Biochemist: The target is complement C1q-like protein 4 from Ostreidae, possibly a single domain.

Target sequence: MSQDFPKSGASHTLVFDTVVTNVGNGYHSTTGIFLAPETGVYVFSWSMRLFNGEYHRAELIHNYQVMGVAYLYAPTGDHTVSETIVIQVNQGDDVYLRTQVGDNNGDIESGSGGRSIFSGWKLN

Starting minibinder: SFYFFRMKPGKVDEKVAKKYIAALEALKDDPAGQRALIAGMTDADLRSTFAYQLNDLADNGVDDADAKAIVDALKAETLARYQ

In silico complex, binder last:
Amino acid sequence: MSQDFPKSGASHTLVFDTVVTNVGNGYHSTTGIFLAPETGVYVFSWSMRLFNGEYHRAELIHNYQVMGVAYLYAPTGDHTVSETIVIQVNQGDDVYLRTQVGDNNGDIESGSGGRSIFSGWKLN
Amino acid sequence: SFYFFRMKPGKVDEKVAKKYIAALEALKDDPAGQRALIAGMTDADLRSTFAYQLNDLADNGVDDADAKAIVDALKAETLARYQ
Repeated sequence: MSQDFPKSGASHTLVFDTVVTNVGNGYHSTTGIFLAPETGVYVFSWSMRLFNGEYHRAELIHNYQVMGVAYLYAPTGDHTVSETIVIQVNQGDDVYLRTQVGDNNGDIESGSGGRSIFSGWKLN
Repeated sequence: SFYFFRMKPGKVDEKVAKKYIAALEALKDDPAGQRALIAGMTDADLRSTFAYQLNDLADNGVDDADAKAIVDALKAETLARYQ
């Protein structure tokens, strides 16, 4: 199911509401914020699927710093971008994905033709 | 580890977030008052306020101890609402 992202106002968090796993209960779908349950080196991986004329700039934020950026413009048909970030995270740190005002238009798609996802895990 | 799918906009109501941030800043010397104010927020207001403050720190600077204390209080409530 696709969800329309507004073009104006403050930057919006990207909230993922369909749980496959949440071991350690670090991801909070209420806010869309991952709060690290343990200190360690983490992998965060995400993708977004866009369709006809949609574009989005998505940023992964850790401790108030942009750690990864993906921008995708899908002029026609389905397109997908994925980004993987490996970073040191301390217990209680916040990690989340957001869009930038002015760099987004249209829906982000998740369905039978491809899903928009967010994953994370501790390496050690 | 976690794995989620189906991305949705976590819409940020800027007017609501600014109102709560101002109120929380006025309570900077009253941590119990801050916690009480945050505990009364709807899930939508908590999302807006937490996201707005995080985005503001990411965009505009990281040397604001009062703003970071507000983030810590919002984190505490987010953890408390875990179901």

All structures and binding effects we discuss are computed, not measured.

What happens with p.Phe2Met + p.Pro9Trp + p.Leu54Phe in the binder?

Structural biologist: The calculation strongly disfavors it against the starting design, our reference. There, Phe2 sits among the target's Tyr27, Phe34, Phe44 and Phe118, Pro9 meets target Gln3 and Phe5, and Leu54 meets target Ile33, Tyr64 and Tyr96. The variant cannot be placed reliably, so no single change takes the blame.

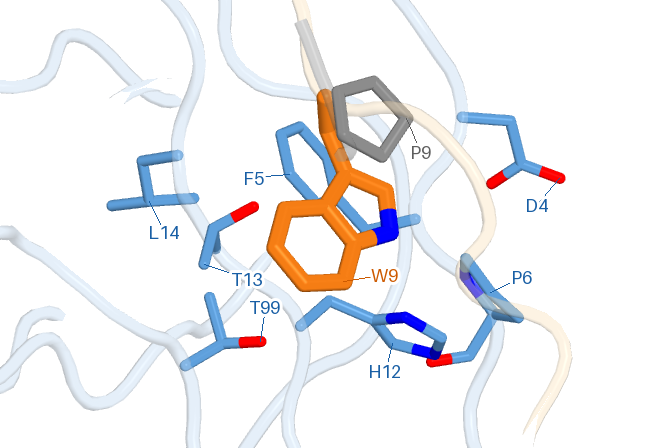
Binder p.Pro9Trp is overlaid on the reference pose near target Phe5 and Leu14, with the old side chain gray, the new orange and target residues blue. Only one of the repeated predictions is pictured each time, with dashes for its possible hydrogen bonds; the description keeps to bonds found in a majority of the models.

Biochemist: And p.Phe2Leu + p.Phe50Tyr + p.Leu54Tyr?

Structural biologist: This step is strongly disfavored too, again without a dependable pose. It removes the Phe2 ring and adds hydroxyls where the binder's third helix meets target Ile33. Either could hurt.

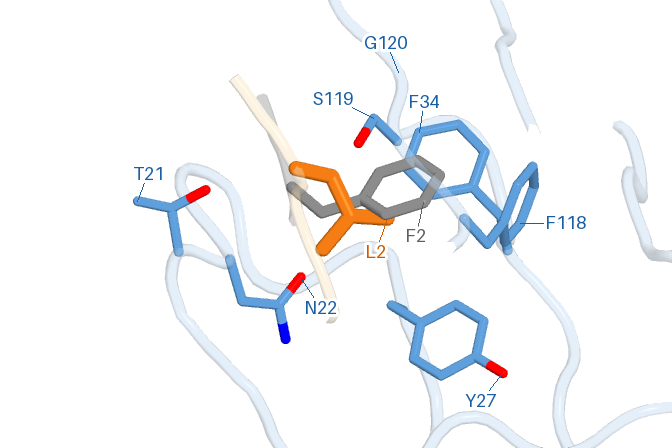
Binder p.Phe2Leu is shown near target Tyr27, Phe34 and Phe118.

Biochemist: What about p.Ala58Val alone?

Structural biologist: It is disfavored. Alanine rests against target Tyr64, and valine also reaches target Ile61 and Arg98. However, binder Leu54 loses target Ile33, and binder Phe2 loses target Tyr27. The extra bulk may shift how the binder sits.

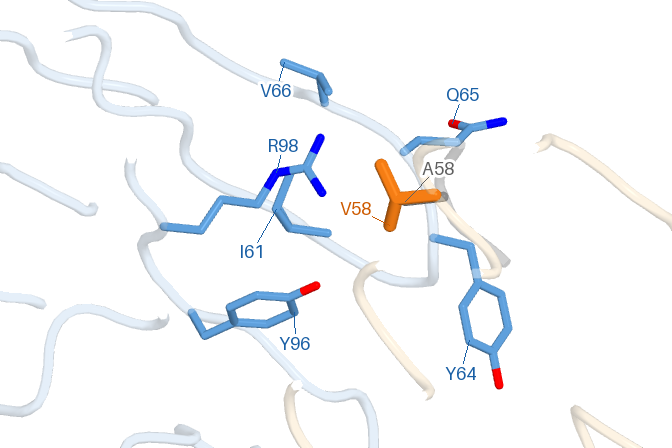
Binder p.Ala58Val is shown with target Ile61, Tyr64 and Arg98.

Biochemist: How does p.Tyr3Phe + p.Ala58Glu + p.Asp59Ser fare?

Structural biologist: The calculation disfavors it heavily. Binder residue 3 loses target Val20 and Ile117. Glu58 gains hydrogen bonds but approaches the like-charged target Asp94, while Ser59 replaces a salt bridge to target Arg98 with a hydrogen bond. All are plausible costs.

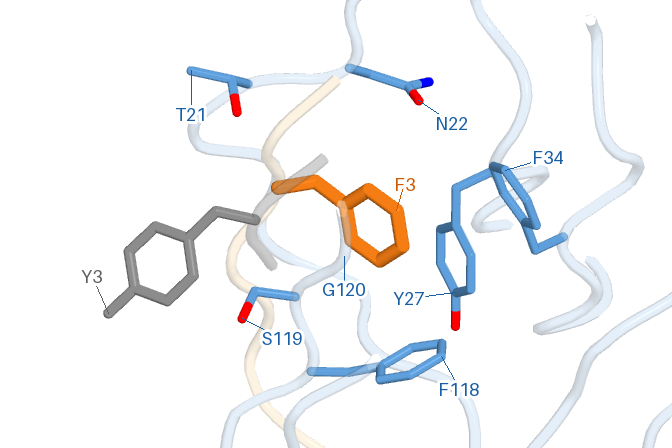
Binder p.Tyr3Phe appears with target Thr21 and Ser119.

Biochemist: And p.Phe2Tyr + p.Lys11Arg + p.Ala58Leu?

Structural biologist: Strongly disfavored. Tyr2 leaves the aromatic cluster and loses the backbone bond to target Gly120, perhaps because its hydroxyl is hard to bury. Arg11 finds no lasting partner, and Leu58 reaches the same residues as valine, so the causes remain entangled.

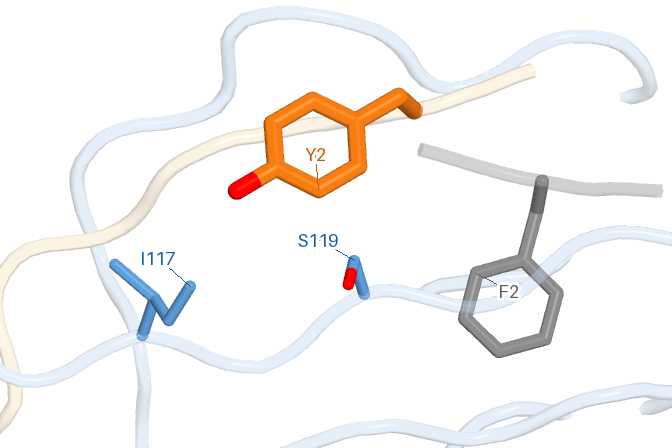
Binder p.Phe2Tyr is shown near target Ile117 and Ser119, with the old binder overlaid on the new pose.

Biochemist: What comes of p.Phe2Leu + p.Pro9Ser + p.Thr78Ile?

Structural biologist: That combination is disfavored. Within the target's aromatic cluster, Leu2 keeps only Phe34. Ser9 trades target Gln3 for a hydrogen bond to target His12. Ile78 loses threonine's contact with target Leu35 and merely grazes target His28. Thinner packing may explain the result.

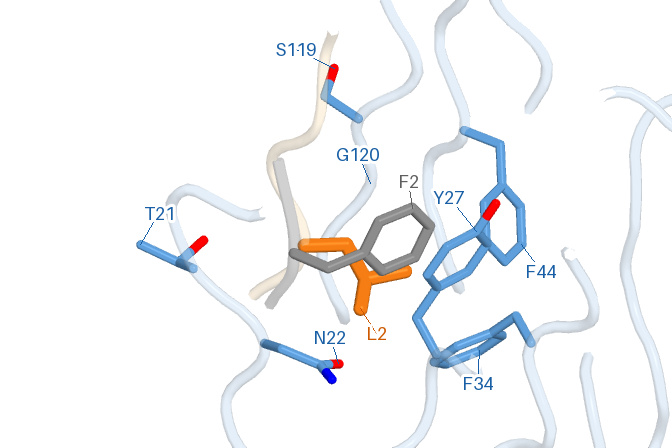
Binder p.Phe2Leu is drawn with target Phe34, Phe44 and Gly120.

Biochemist: What does p.Lys75Tyr do?

Structural biologist: It is strongly disfavored, and no reliable complex emerges. Lys75, on the binder's fourth helix, lies against target Leu35, forms a salt bridge with target Asp94 and hydrogen-bonds to the target's Gly92 backbone. A bulky, neutral ring probably cannot replace that flexible, charged arm.

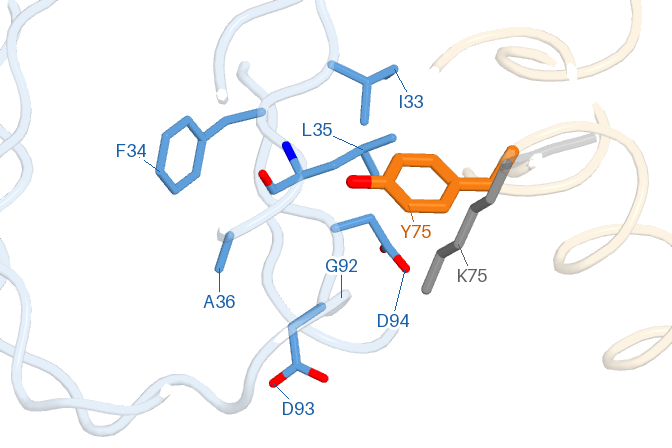
Binder p.Lys75Tyr is overlaid on the reference pose near target Leu35, Gly92 and Asp94.

Biochemist: And p.Gly10Lys + p.Lys11Arg + p.Lys18Arg?

Structural biologist: The calculation favors this step, and all three changes enter the reference. Lys10 keeps glycine's backbone pairing with target Thr13 and adds contact with target Val15. Arg11 rests on target Ala10, whereas lysine only brushed target His12. Residue 18 stays unengaged.

Nearby, binder Met7 gains target Met48, and binder Pro9 gains target Leu14 and Ile108. This fuller packing may outweigh losing binder Lys8's salt bridge to target Asp17 and binder Leu54's contact with target Ile33. No change can be credited alone.

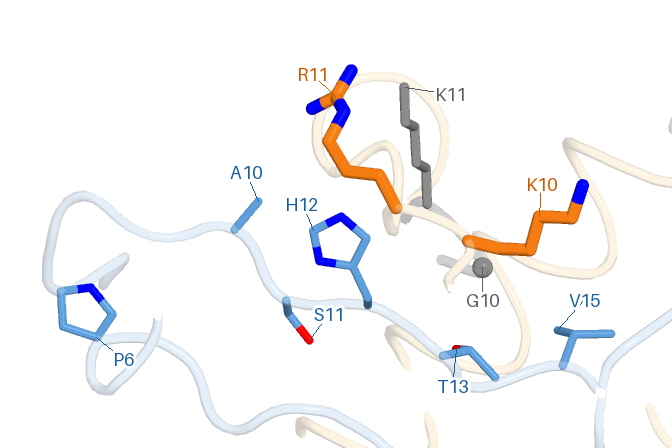
Binder p.Gly10Lys + p.Lys11Arg is shown with target Ala10, Thr13 and Val15.

Biochemist: What about p.Val12Gln?

Structural biologist: Against the new reference, it is strongly disfavored. Val12, in a binder loop, pairs its backbone with target Ser11 and nestles against target Ser11 and His12. Glutamine only skims them, suggesting that compact, branched valine holds this loop in place.

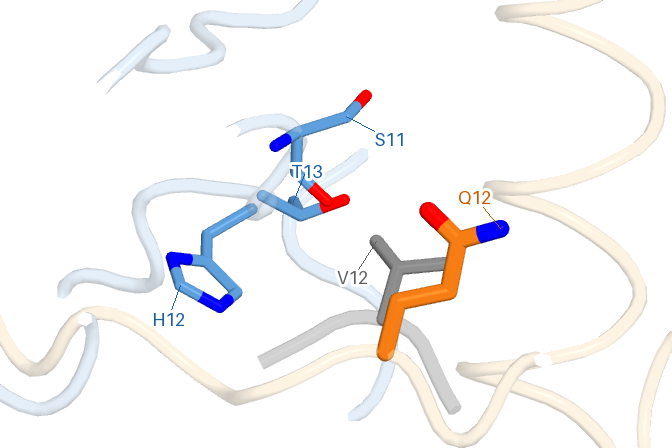
Binder p.Val12Gln appears beside target Ser11, His12 and Thr13.

Biochemist: And p.Phe4Leu + p.Val12Ser + p.Arg18Thr?

Structural biologist: The calculation disfavors it by a wide margin. Ser12 retains the backbone bond to target Ser11 but loses valine's packing. In this comparison, binder residue 4 makes only glancing contact before and after, and residue 18 has no stable partner. Position 12 is a suspect, though not isolated.

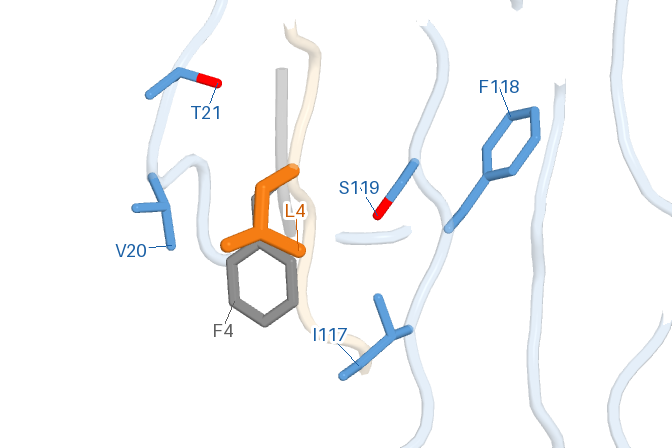
Binder p.Phe4Leu is shown near target Thr21, Ile117 and Phe118.

Biochemist: How does p.Val12Gly fare?

Structural biologist: It is strongly disfavored. Glycine's backbone bonds to target His12, but the packing and the pairing with target Ser11 disappear. Again, valine's shape seems to matter, and added flexibility may cost something too.

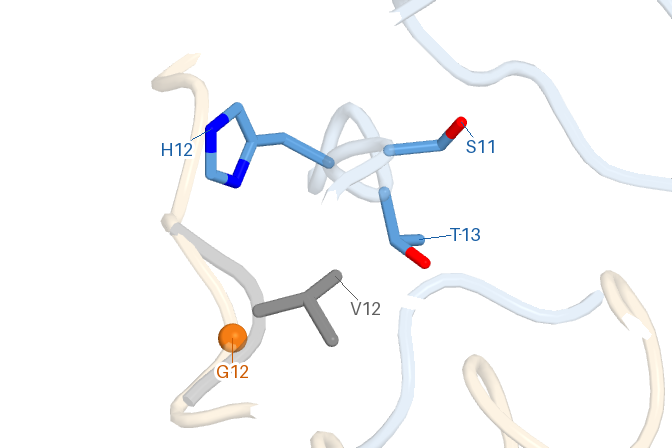
Binder p.Val12Gly is drawn with target Ser11 and His12.

Biochemist: What about p.Glu25Asp?

Structural biologist: The calculation is indifferent, so the reference stands. Neither acidic side chain, on the binder's first helix, engages the target consistently.

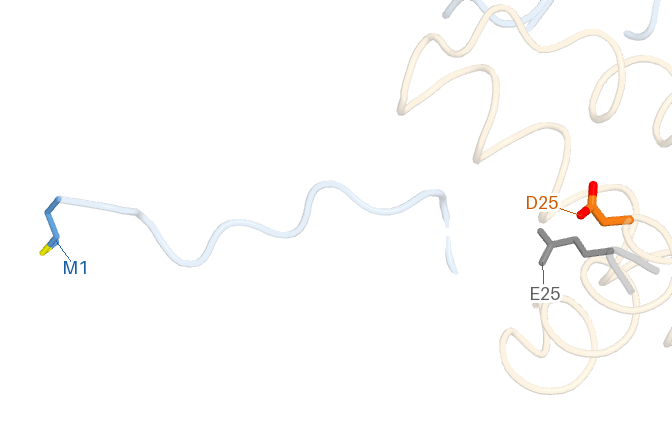
Binder p.Glu25Asp is shown with target Met1.

Biochemist: And p.Arg18His?

Structural biologist: It is neither favored nor disfavored, and Arg18 stays. This position on the same helix lacks a lasting target contact with either residue, which probably explains the tolerance.

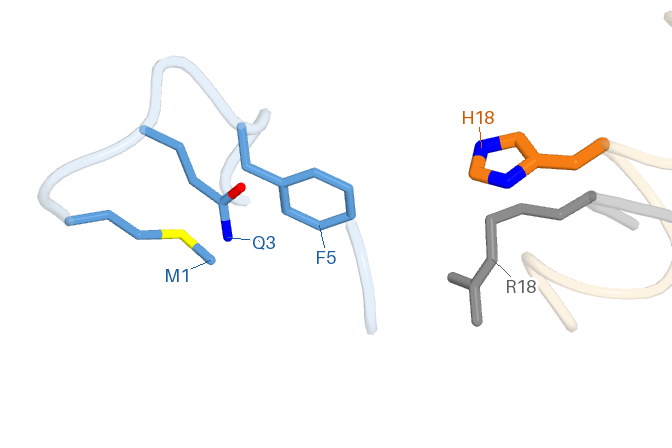
Binder p.Arg18His appears with target Met1, Gln3 and Phe5.

Biochemist: What happens with p.Met7Leu + p.Lys75Met + p.Thr78Arg?

Structural biologist: The step is heavily disfavored, with no trustworthy pose to inspect. In the reference, Met7 reaches among target Leu14, Phe16, Met48 and Ile108, where branched leucine may fit poorly. Met75 cannot form the salt bridge to target Asp94, and Arg78 could crowd target His28, Thr31 and Leu35.

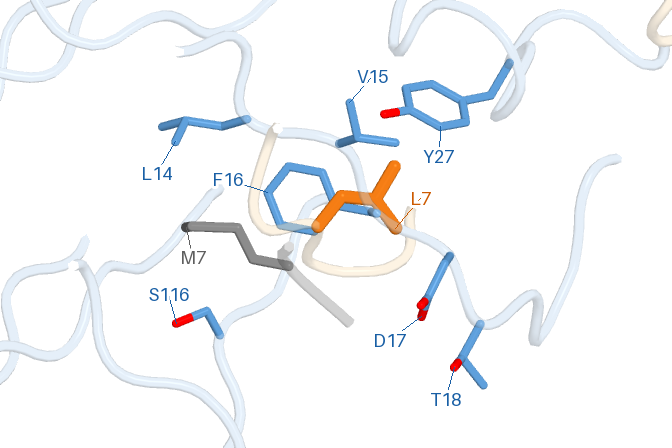
Binder p.Met7Leu is overlaid on the reference pose near target Leu14, Phe16 and Ser116.

Biochemist: What does p.Phe5Glu do?

Structural biologist: It is favored by the calculation and joins the reference. Phenylalanine, on the binder's first strand, simply leans on target Thr18. Glutamate pairs its backbone with target Asp17 and Thr18, touches target Val20 and forms a salt bridge with target Arg115. Matching that positive charge may help the strand align.

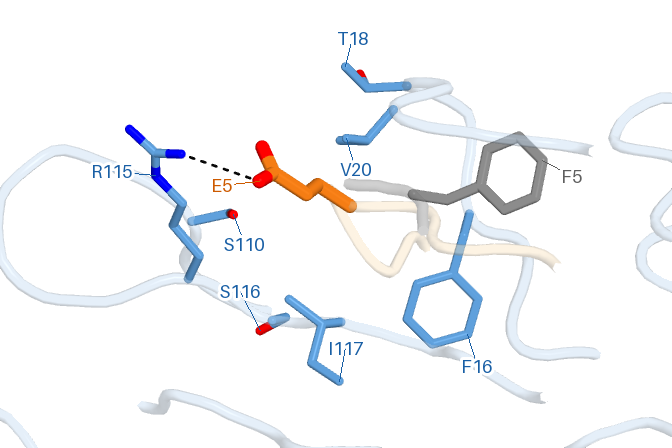
Binder p.Phe5Glu is shown with target Thr18, Val20 and Arg115.

Biochemist: And p.Tyr3Ala?

Structural biologist: The calculation strongly disfavors it. Alanine preserves the backbone bonds to target Val20 and Thr21 but loses target Ile117, which binder Glu5 picks up. The ring's coverage probably matters, although these contacts do not fully explain so large an effect.

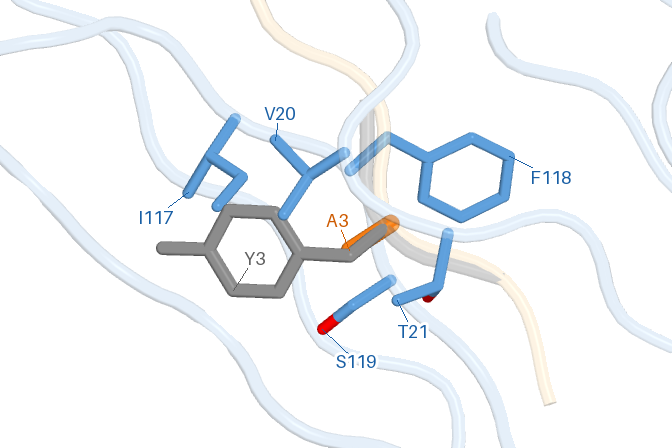
Binder p.Tyr3Ala is drawn with target Val20, Ile117 and Ser119.

Biochemist: Which design comes out best overall?

Structural biologist: The one carrying p.Phe5Glu + p.Gly10Lys + p.Lys11Arg + p.Lys18Arg, which the calculation strongly favors over the start.

Its sequence: SFYFERMKPKRVDEKVARKYIAALEALKDDPAGQRALIAGMTDADLRSTFAYQLNDLADNGVDDADAKAIVDALKAETLARYQ

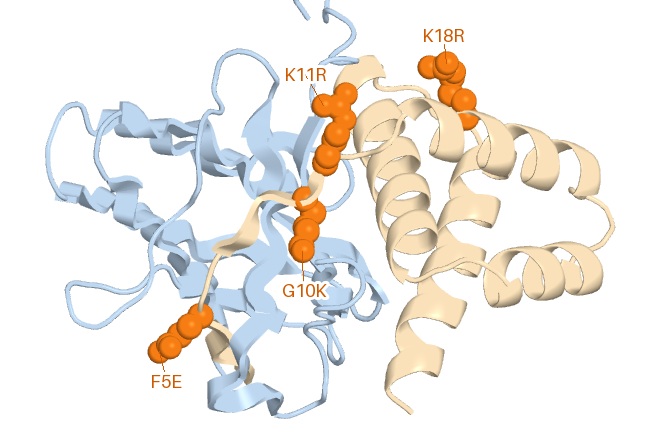
The whole final complex shows the target in pale blue and the binder in pale orange, with side chains that differ from the start as orange spheres.

Biochemist: So what does this target want from a binder?

Structural biologist: The predictions favor binder strands that pair with the target's backbone and anchor it with well-fitted side chains. These are phenylalanine at 2 for the aromatic cluster, tyrosine at 3 over target Ile117, and valine at 12 against target Ser11 and His12. Binder Met7 fills a hydrophobic patch, though it is never changed alone. Lys10, Arg11 and Arg18 are favored as a group.

They also favor complementary charges: binder Glu5 with target Arg115, and binder Lys75 with target Asp94. Binder Arg6 and Asp59 form modelled salt bridges with target Asp17 and Arg98, respectively, though neither is tested separately. On the third helix, binder Phe50 and Leu54 supply nonpolar packing, and small Ala58 suits target Tyr64.

The predictions argue against enlarging binder residue 58, trimming Tyr3, or replacing Val12 or Lys75. Every step replacing Phe2 is also disfavored, though always alongside other changes. The single changes at binder positions 18 and 25 make little difference.